The starting design is a 91-residue minibinder that lays its first two helices, and the loop between them, against the plasmid stabilization system protein ParE from Hyphomicrobiales.

Target sequence: MRLRLTRTAARQLDHVLADIARHNPSGADAVRRRIGACLELLLRHPYAGQTTDRRGIRRIVVSPYPYIMTYRVGADEVIVRTIRHTARRPGA

Starting design: NEISEDEALQILLDNAKYPDDDESLKAYAESIKKNIKSKKARKIAKEILKLKGKKVTKKTAKKVKKKLSKYFGEMSDKSFYKLAKFLVAGQ

Folding the sequences together gives this model.
Amino acid sequence: MRLRLTRTAARQLDHVLADIARHNPSGADAVRRRIGACLELLLRHPYAGQTTDRRGIRRIVVSPYPYIMTYRVGADEVIVRTIRHTARRPGA
Amino acid sequence: NEISEDEALQILLDNAKYPDDDESLKAYAESIKKNIKSKKARKIAKEILKLKGKKVTKKTAKKVKKKLSKYFGEMSDKSFYKLAKFLVAGQ
């Protein structure tokens, strides 16, 4: 079982980590490590995430941090599609 | 390759309130069995497998869920009932 990030997911990962690091560099390292741990878990248990309204798309929360990864399970791979902050309304 | 069995199980347990489909709950049951070297996994499996050889019912599963509330307190009773059935059936 292989892990792959889409180009979009890779860019989103970079943006998430850079945004955190502006205010909390050690927090960015912690989130990066937990994302990696979640990805390793998905390789062991591809179906651990919740199903979504979109066929074949699952999501997992990067607990304890407020981020969600969406992904698909292929024949021999897990494909991470997005990495986003949970839906929040900061000051809006 | 840096994730411990305890960390893997903890990530699953932190996501436990979300799974409500059979494939997710089967994955949780299999993860518990595969991580049996973990103290947490052994405790969880030991309590659920007390139902083996008995009829797993919503009432008996709910009693076990209460004993395991540290891990599954936020999981729905329905989801836990299915989890217990899958774990027992996998024996």

On binder helix 1, I3, I11 and L12 cover a helical patch around target A37, C38 and L41, while E7 pairs with target R33 and R34. Binder D14 hydrogen-bonds to target S63, and N15 to the backbone of target V61. In the binder's loop, Y18 rests on target Q50 and V61, and D21 forms a salt bridge with target R58. Helix 2 follows the target loop holding H45, Y47 and A48.

Every structure and binding outcome here comes from computation, not experiment. Each trial makes swaps in the parent, the best binder so far, and they carry forward only if the variant replaces it.

## Trial 1: Mostly helix 1

The swaps are S4V, A8M, I11V and A27G. Binder I11 sits against target R34, A37, C38 and L41, while the other three only graze the target. The modelled interaction is essentially unchanged, and the parent stays.

M8 spreads over target A37, E40, L41 and R44, while V11 keeps C38 and L41, reaches I60 and loses R34 and A37. Binder I3's packing and D21's salt bridge also go, so gains and losses may cancel.

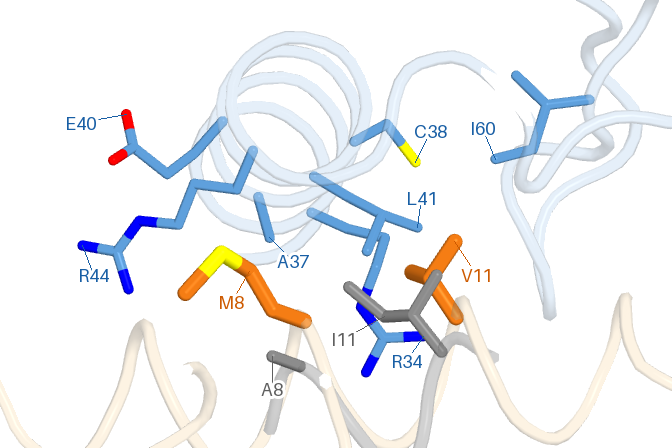
I11V and A8M near target A37, C38, L41 and I60, with old side chains gray, new ones orange and target residues blue. Only one of the repeated predictions is pictured each time, with dashes for its possible hydrogen bonds; the text follows the consensus of the predictions, so the two can differ.

## Trial 2: Two polar contacts

N15V replaces the amide that bonds to the target V61 backbone, and D21E lengthens the acid paired with target R58. The modelled interaction gets much weaker.

No reliable binding pose emerges. Valine's side chain cannot hydrogen-bond, a plausible cause, though the longer acid may contribute.

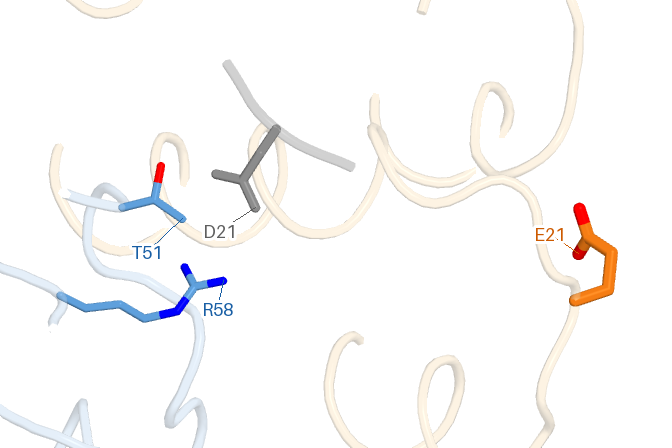
D21E beside target T51 and R58, with the variant overlaid on the parent's pose.

## Trial 3: Exchanging nonpolar side chains

I3L alters a residue lying on target A37 and E40, and L12F enlarges one on target L41. The modelled interaction stays about level, so neither is kept.

L3 covers target A37, E40 and R44 without the old backbone hydrogen bonds, and F12 extends to target H45 and A48. The ring appears to fit, though the pair brings no net benefit.

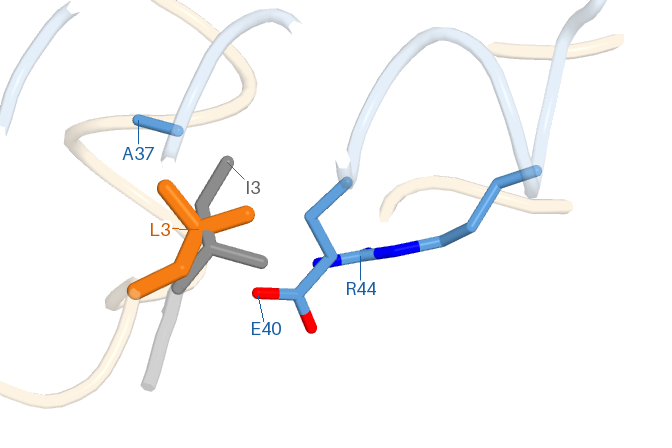
I3L beside target A37, E40 and R44.

## Trial 4: A lysine and two rings

I3K and L12F change the contacts with target A37, E40 and L41, while N15Y replaces the partner of the target V61 backbone. A far weaker modelled interaction results.

The binder cannot be placed with confidence. Since L12F is tolerated in trial 3, suspicion falls on the lysine or on the bulky tyrosine standing in for a compact amide.

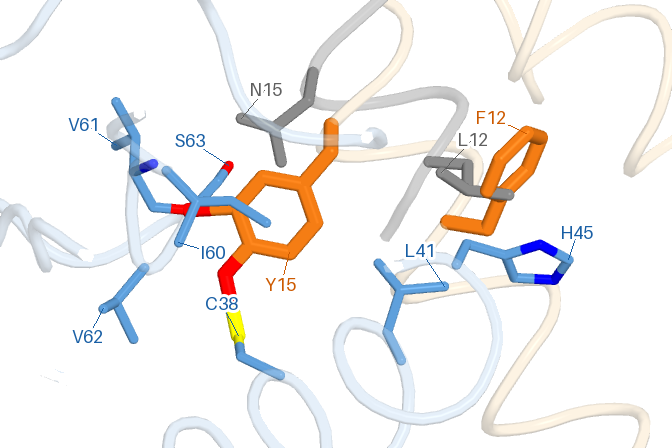
N15Y and L12F near target L41, H45, V61 and S63.

## Trial 5: Positions 3 and 15

I3H changes the residue on target A37 and E40, and N15I the one bonded to target V61. The modelled interaction weakens sharply.

With no dependable pose, the reason is uncertain, but isoleucine, like valine, has no polar group to offer the target's backbone.

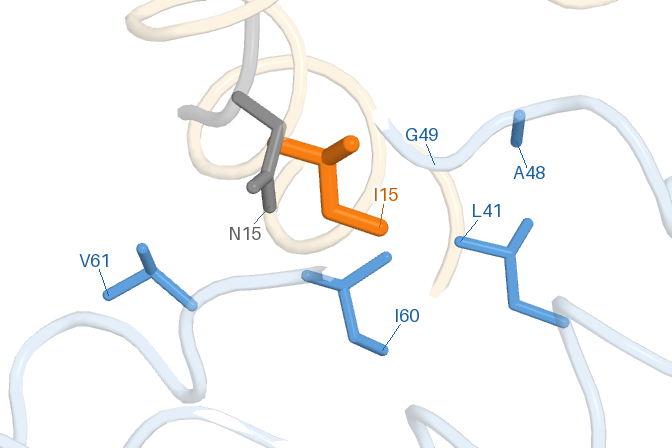
N15I near target L41, I60 and V61.

## Trial 6: The serines of helix 2

E2M, S24D and S31R come together. Binder E2 brushes target E40, S24 hydrogen-bonds to the target Y47 backbone, and S31 touches target H45. The modelled interaction becomes much weaker.

The pose is unresolved. Larger, charged replacements for the serines may fit poorly against the target loop, though no swap is tested alone.

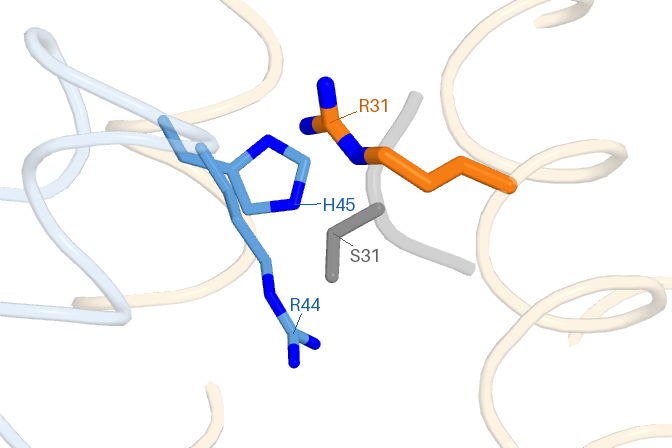
S31R near target R44 and H45, with the variant overlaid on the parent's pose.

## Trial 7: Across both helices

This trial combines E2N, A8E, Y28D and S31V. Binder E2 and A8 lightly touch the target helix, Y28 lies on target A48, and S31 on target H45. The modelled interaction gets weaker.

There is no trustworthy pose to inspect. Placing acids near the nonpolar target L41 and A48 is one possible cost.

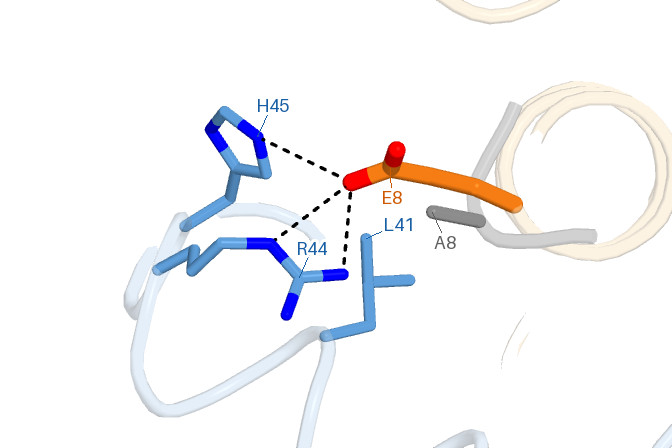
A8E near target L41, R44 and H45.

## Trial 8: Larger aromatics

The swaps are N1R, I3Y, Y18W and K34L. Binder N1 skims target E40, I3 covers target A37 and E40, Y18 lies on target Q50 and V61, and K34 has no steady partner. The modelled interaction is greatly weakened.

No convincing pose is found. The larger rings may crowd the interface, but the four effects cannot be separated.

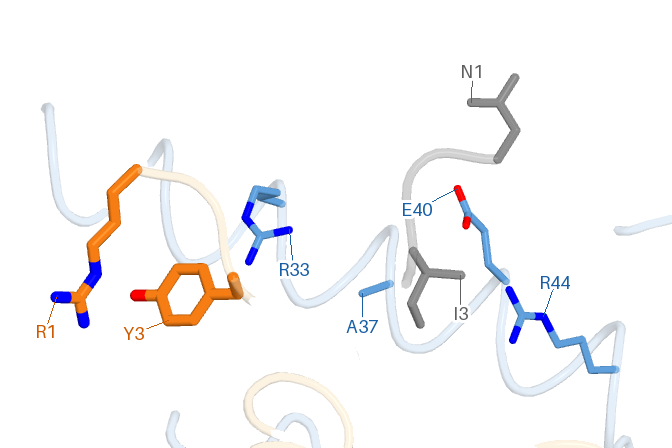
I3Y and N1R near target A37, E40 and R44, with the variant overlaid on the parent's pose.

## Trial 9: Positions 3, 28 and 35

I3L, Y28F and N35K change, respectively, a residue on target A37 and E40, one on target A48, and one without a lasting contact. The modelled interaction gets stronger, and this variant becomes the parent.

L3 adds target L41, K35 meets target H45, and F28 makes no steady contact. Binder L12 reaches target A48, N15 gains a backbone hydrogen bond with target Q50, and E23 takes over target R58 from D21. The benefit may come from this wider resettling.

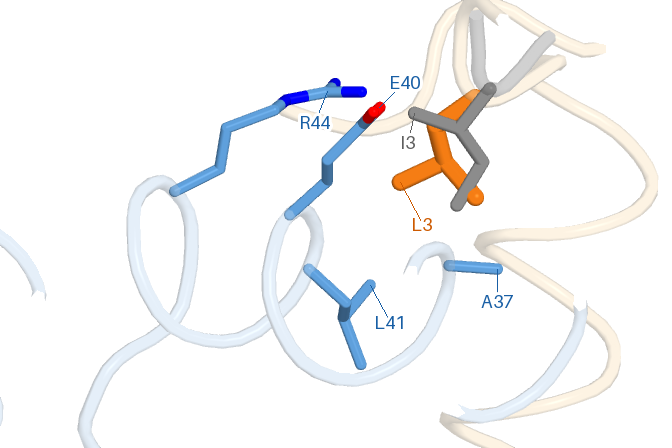
I3L beside target A37, E40, L41 and R44.

## Trial 10: Branched side chains

L3I reverts the residue now on target A37, E40 and L41, and A27V enlarges one just brushing target Y47. The modelled interaction weakens.

I3 loses target L41, while V27 presses on target Y47 and A48. Binder S24 loses a hydrogen bond to target R58, and I36 its contact with target H45, suggesting that valine may nudge helix 2 aside.

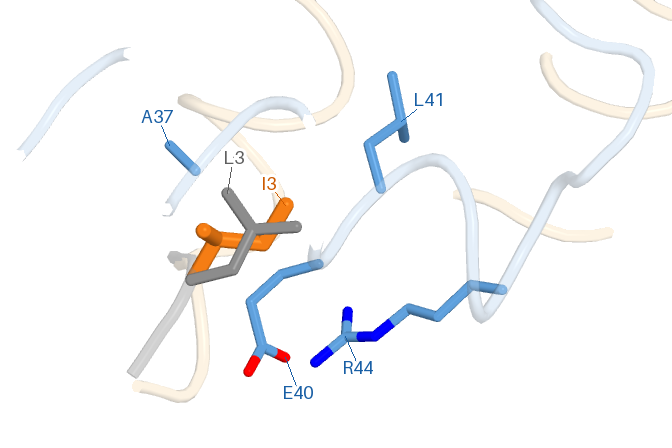
L3I beside target A37, E40 and L41.

## Trial 11: Three asparagines and a valine

Here the swaps are E2N, P19N, S31V and E74N. Binder E2 and P19 graze target E40 and Q50 respectively, S31 hydrogen-bonds to target H45, and E74 has no stable contact. The modelled interaction strengthens, and all four carry forward.

V31 rests against target H45, N19 skims the target loop, and N2 and N74 hold no steady contact. Binder D21 regains target R58, although some other contacts go. The valine's packing or the reduced negative charge could help, but neither is isolated.

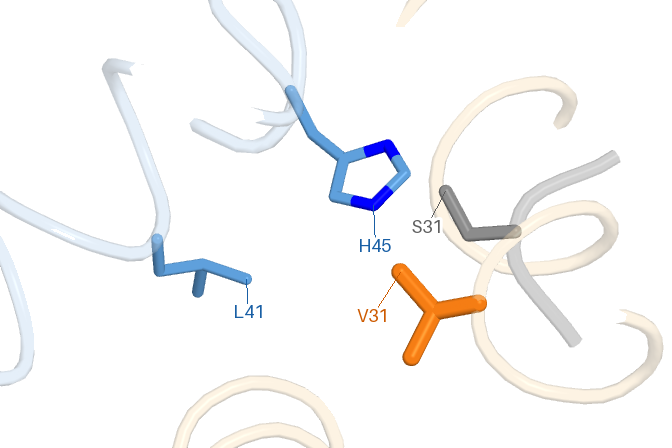
S31V near target L41 and H45.

## Trial 12: An acid and a ring

L3D replaces the leucine on target A37, E40, L41 and R44, and N19F replaces a residue in slight contact with target A48, G49 and Q50. The result is a stronger modelled interaction and a new parent.

F19 lies against those three loop residues, while D3 lets go of the target. The ring may outweigh the lost packing, and a nonpolar residue at position 3 appears dispensable.

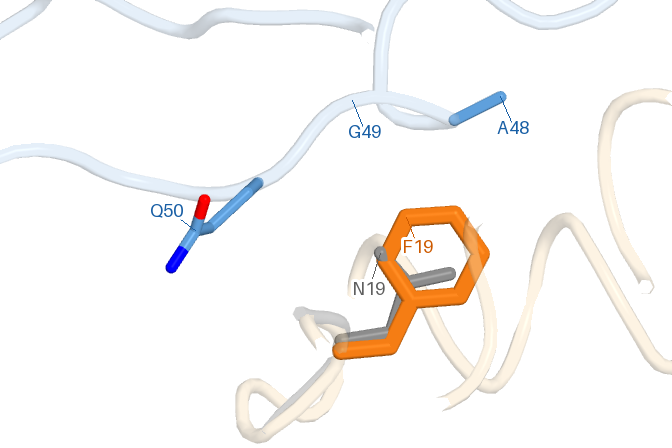
N19F beside target A48, G49 and Q50.

## Trial 13: Positions 21 and 27

D21S removes the acid that touches target T51 and pairs with R58, while A27V enlarges the residue on target A48. The modelled interaction gets far weaker.

The binder's placement is uncertain. Serine cannot form the salt bridge and valine may crowd the target loop, so either could be responsible.

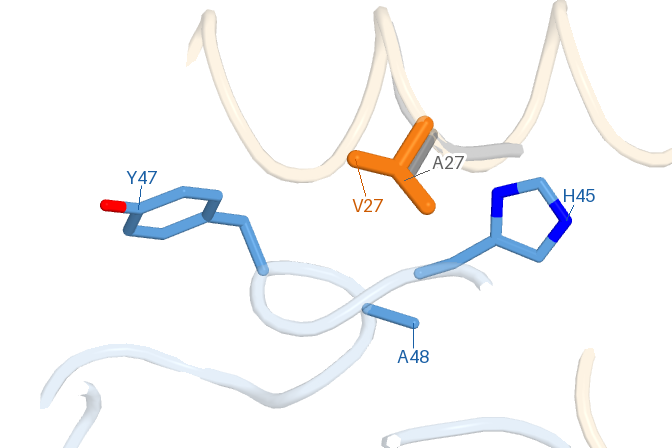
A27V near target H45, Y47 and A48, with the variant overlaid on the parent's pose.

## Trial 14: Neighbours in the loop

F19P restores proline in place of the ring on target A48, G49 and Q50, and D20K reverses the charge of a residue with no steady partner. The modelled interaction grows stronger, and both swaps are kept.

The backbone of P19 hydrogen-bonds to that of target T51, K20 brushes target Q50 and T51, and binder S24 settles on target A48. Proline may hold the loop in a suitable shape. The starting design has P19 without this bond, so its surroundings probably matter.

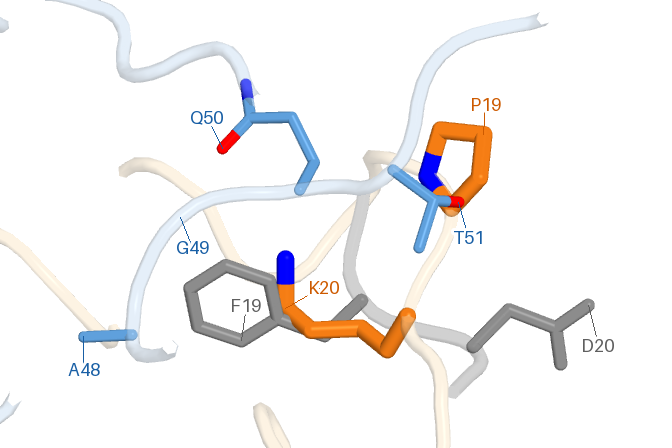
F19P and D20K beside target A48, G49, Q50 and T51.

## Trial 15: Redistributing acids

A8E, D14E, P19N and D21S are combined. Binder A8 grazes target L41, D14 bonds to target S63, P19 to target T51, and D21 pairs with target R58. The modelled interaction weakens greatly.

E8 gains a salt bridge with target R44, and binder E23 picks up target R58. However, E14 and N19 lack the old hydrogen bonds, and binder I11 leaves target I60. New charge pairs apparently cannot make up for the disturbed fit.

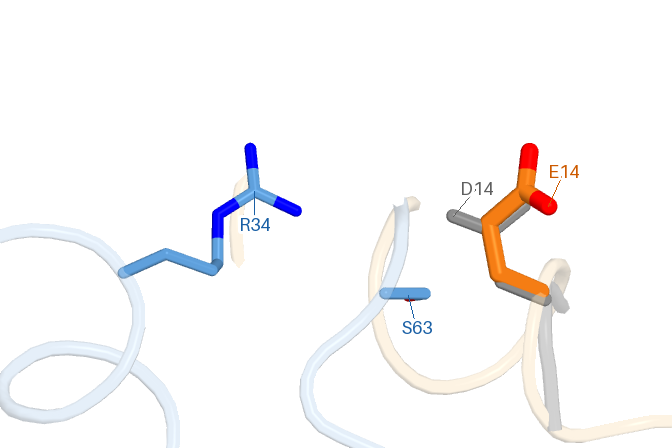
D14E near target R34 and S63.

## Trial 16: Three small polar residues

N15T changes the residue bonded to target Q50 and V61, D21S the partner of target R58, and S24I the residue on target A48. The modelled interaction comes out much weaker.

No clear pose remains. Threonine may be too short to make asparagine's bonds, serine lacks the charge, and isoleucine may be too bulky.

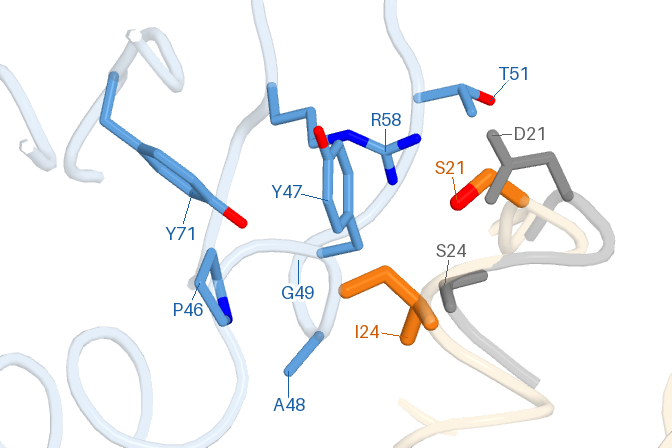
S24I and D21S near target Y47, A48, T51 and R58, with the variant overlaid on the parent's pose.

## Trial 17: More nonpolar surface

D3I replaces an acid with no regular target contact, and A27V enlarges the alanine on target H45 and A48. This makes the modelled interaction weaker.

I3 lies on target A37, E40 and R44, and V27 adds target Y47. Yet binder D14 loses its bond to target S63, and S24 its contact with target A48. Every variant carrying A27V falls behind its parent, which suggests limited room there, though the swap is never made alone.

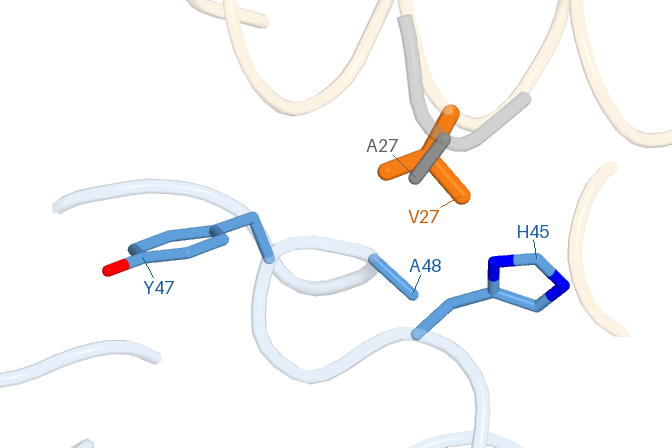
A27V beside target H45, Y47 and A48.

## Trial 18: From the loop into helix 2

P19N, D21E and S24L alter the residues that respectively bond to the target T51 backbone, pair with target R58 and touch target A48. A much weaker modelled interaction follows.

N19 bonds to the target A48 backbone instead, E21 keeps the salt bridge, and L24 still meets target A48. Binder I11, A27 and V31 each lose packing, so the longer side chains may prop the interface apart.

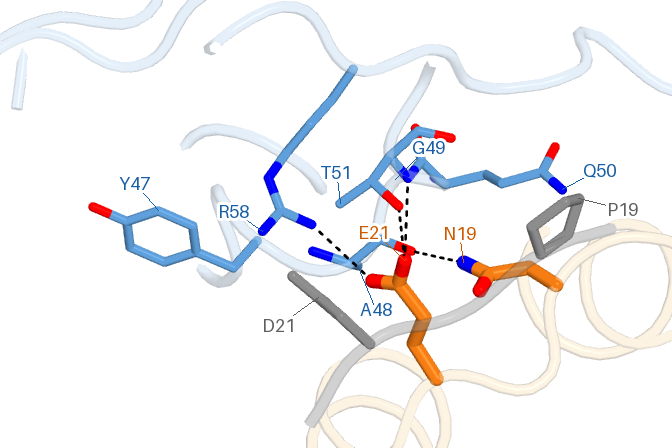
D21E and P19N near target A48, Q50, T51 and R58.

## Trial 19: Positions 11 and 27

I11M replaces the isoleucine nestled among target R34, A37, C38, L41 and I60, and A27W the alanine on target H45 and A48. The modelled interaction turns far weaker.

The variant has no credible pose. Tryptophan probably overfills a site where even valine seems too large, though flexible methionine may also fit poorly.

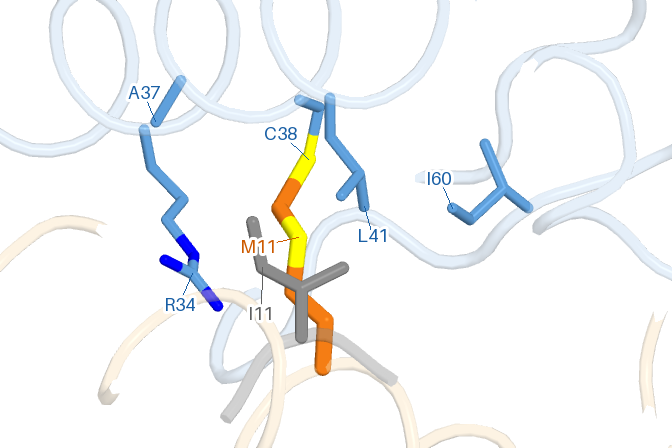
I11M among target R34, A37, C38, L41 and I60.

## The resulting design

The best design is the variant from trial 14, with a confidently predicted interface and a modelled interaction far stronger than the starting design's. Its net swaps are E2N, I3D, D20K, Y28F, S31V, N35K and E74N.

Final sequence: NNDSEDEALQILLDNAKYPKDDESLKAFAEVIKKKIKSKKARKIAKEILKLKGKKVTKKTAKKVKKKLSKYFGNMSDKSFYKLAKFLVAGQ

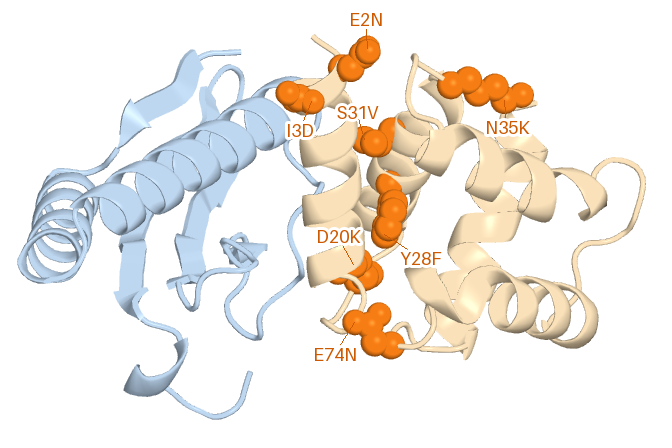
The final complex, with the target pale blue, the binder pale orange and side chains that differ from the start as orange spheres.

## What this target wants

On binder helix 1, the predictions favor nonpolar I11 and L12 against the patch around target L41, flanked by E7 for target R34 and D14 for target S63. Position 15 appears to need asparagine, whose amide bonds to target Q50 and the V61 backbone. Every variant replacing it is predicted to bind far more weakly, although each carries other swaps. Position 3 need not touch the target.

In the binder's loop, the predictions favor Y18 on target Q50 and V61, a P19 backbone that meets target T51, and the short acid D21 facing target R58. Along helix 2, they favor small residues at 24 and 27 and a modest one, such as valine, at 31 against target H45.

The changes to avoid, by these predictions, are replacing binder N15, lengthening or neutralizing D21, and adding bulk at 24 or 27, where a new local contact can come with losses across the interface.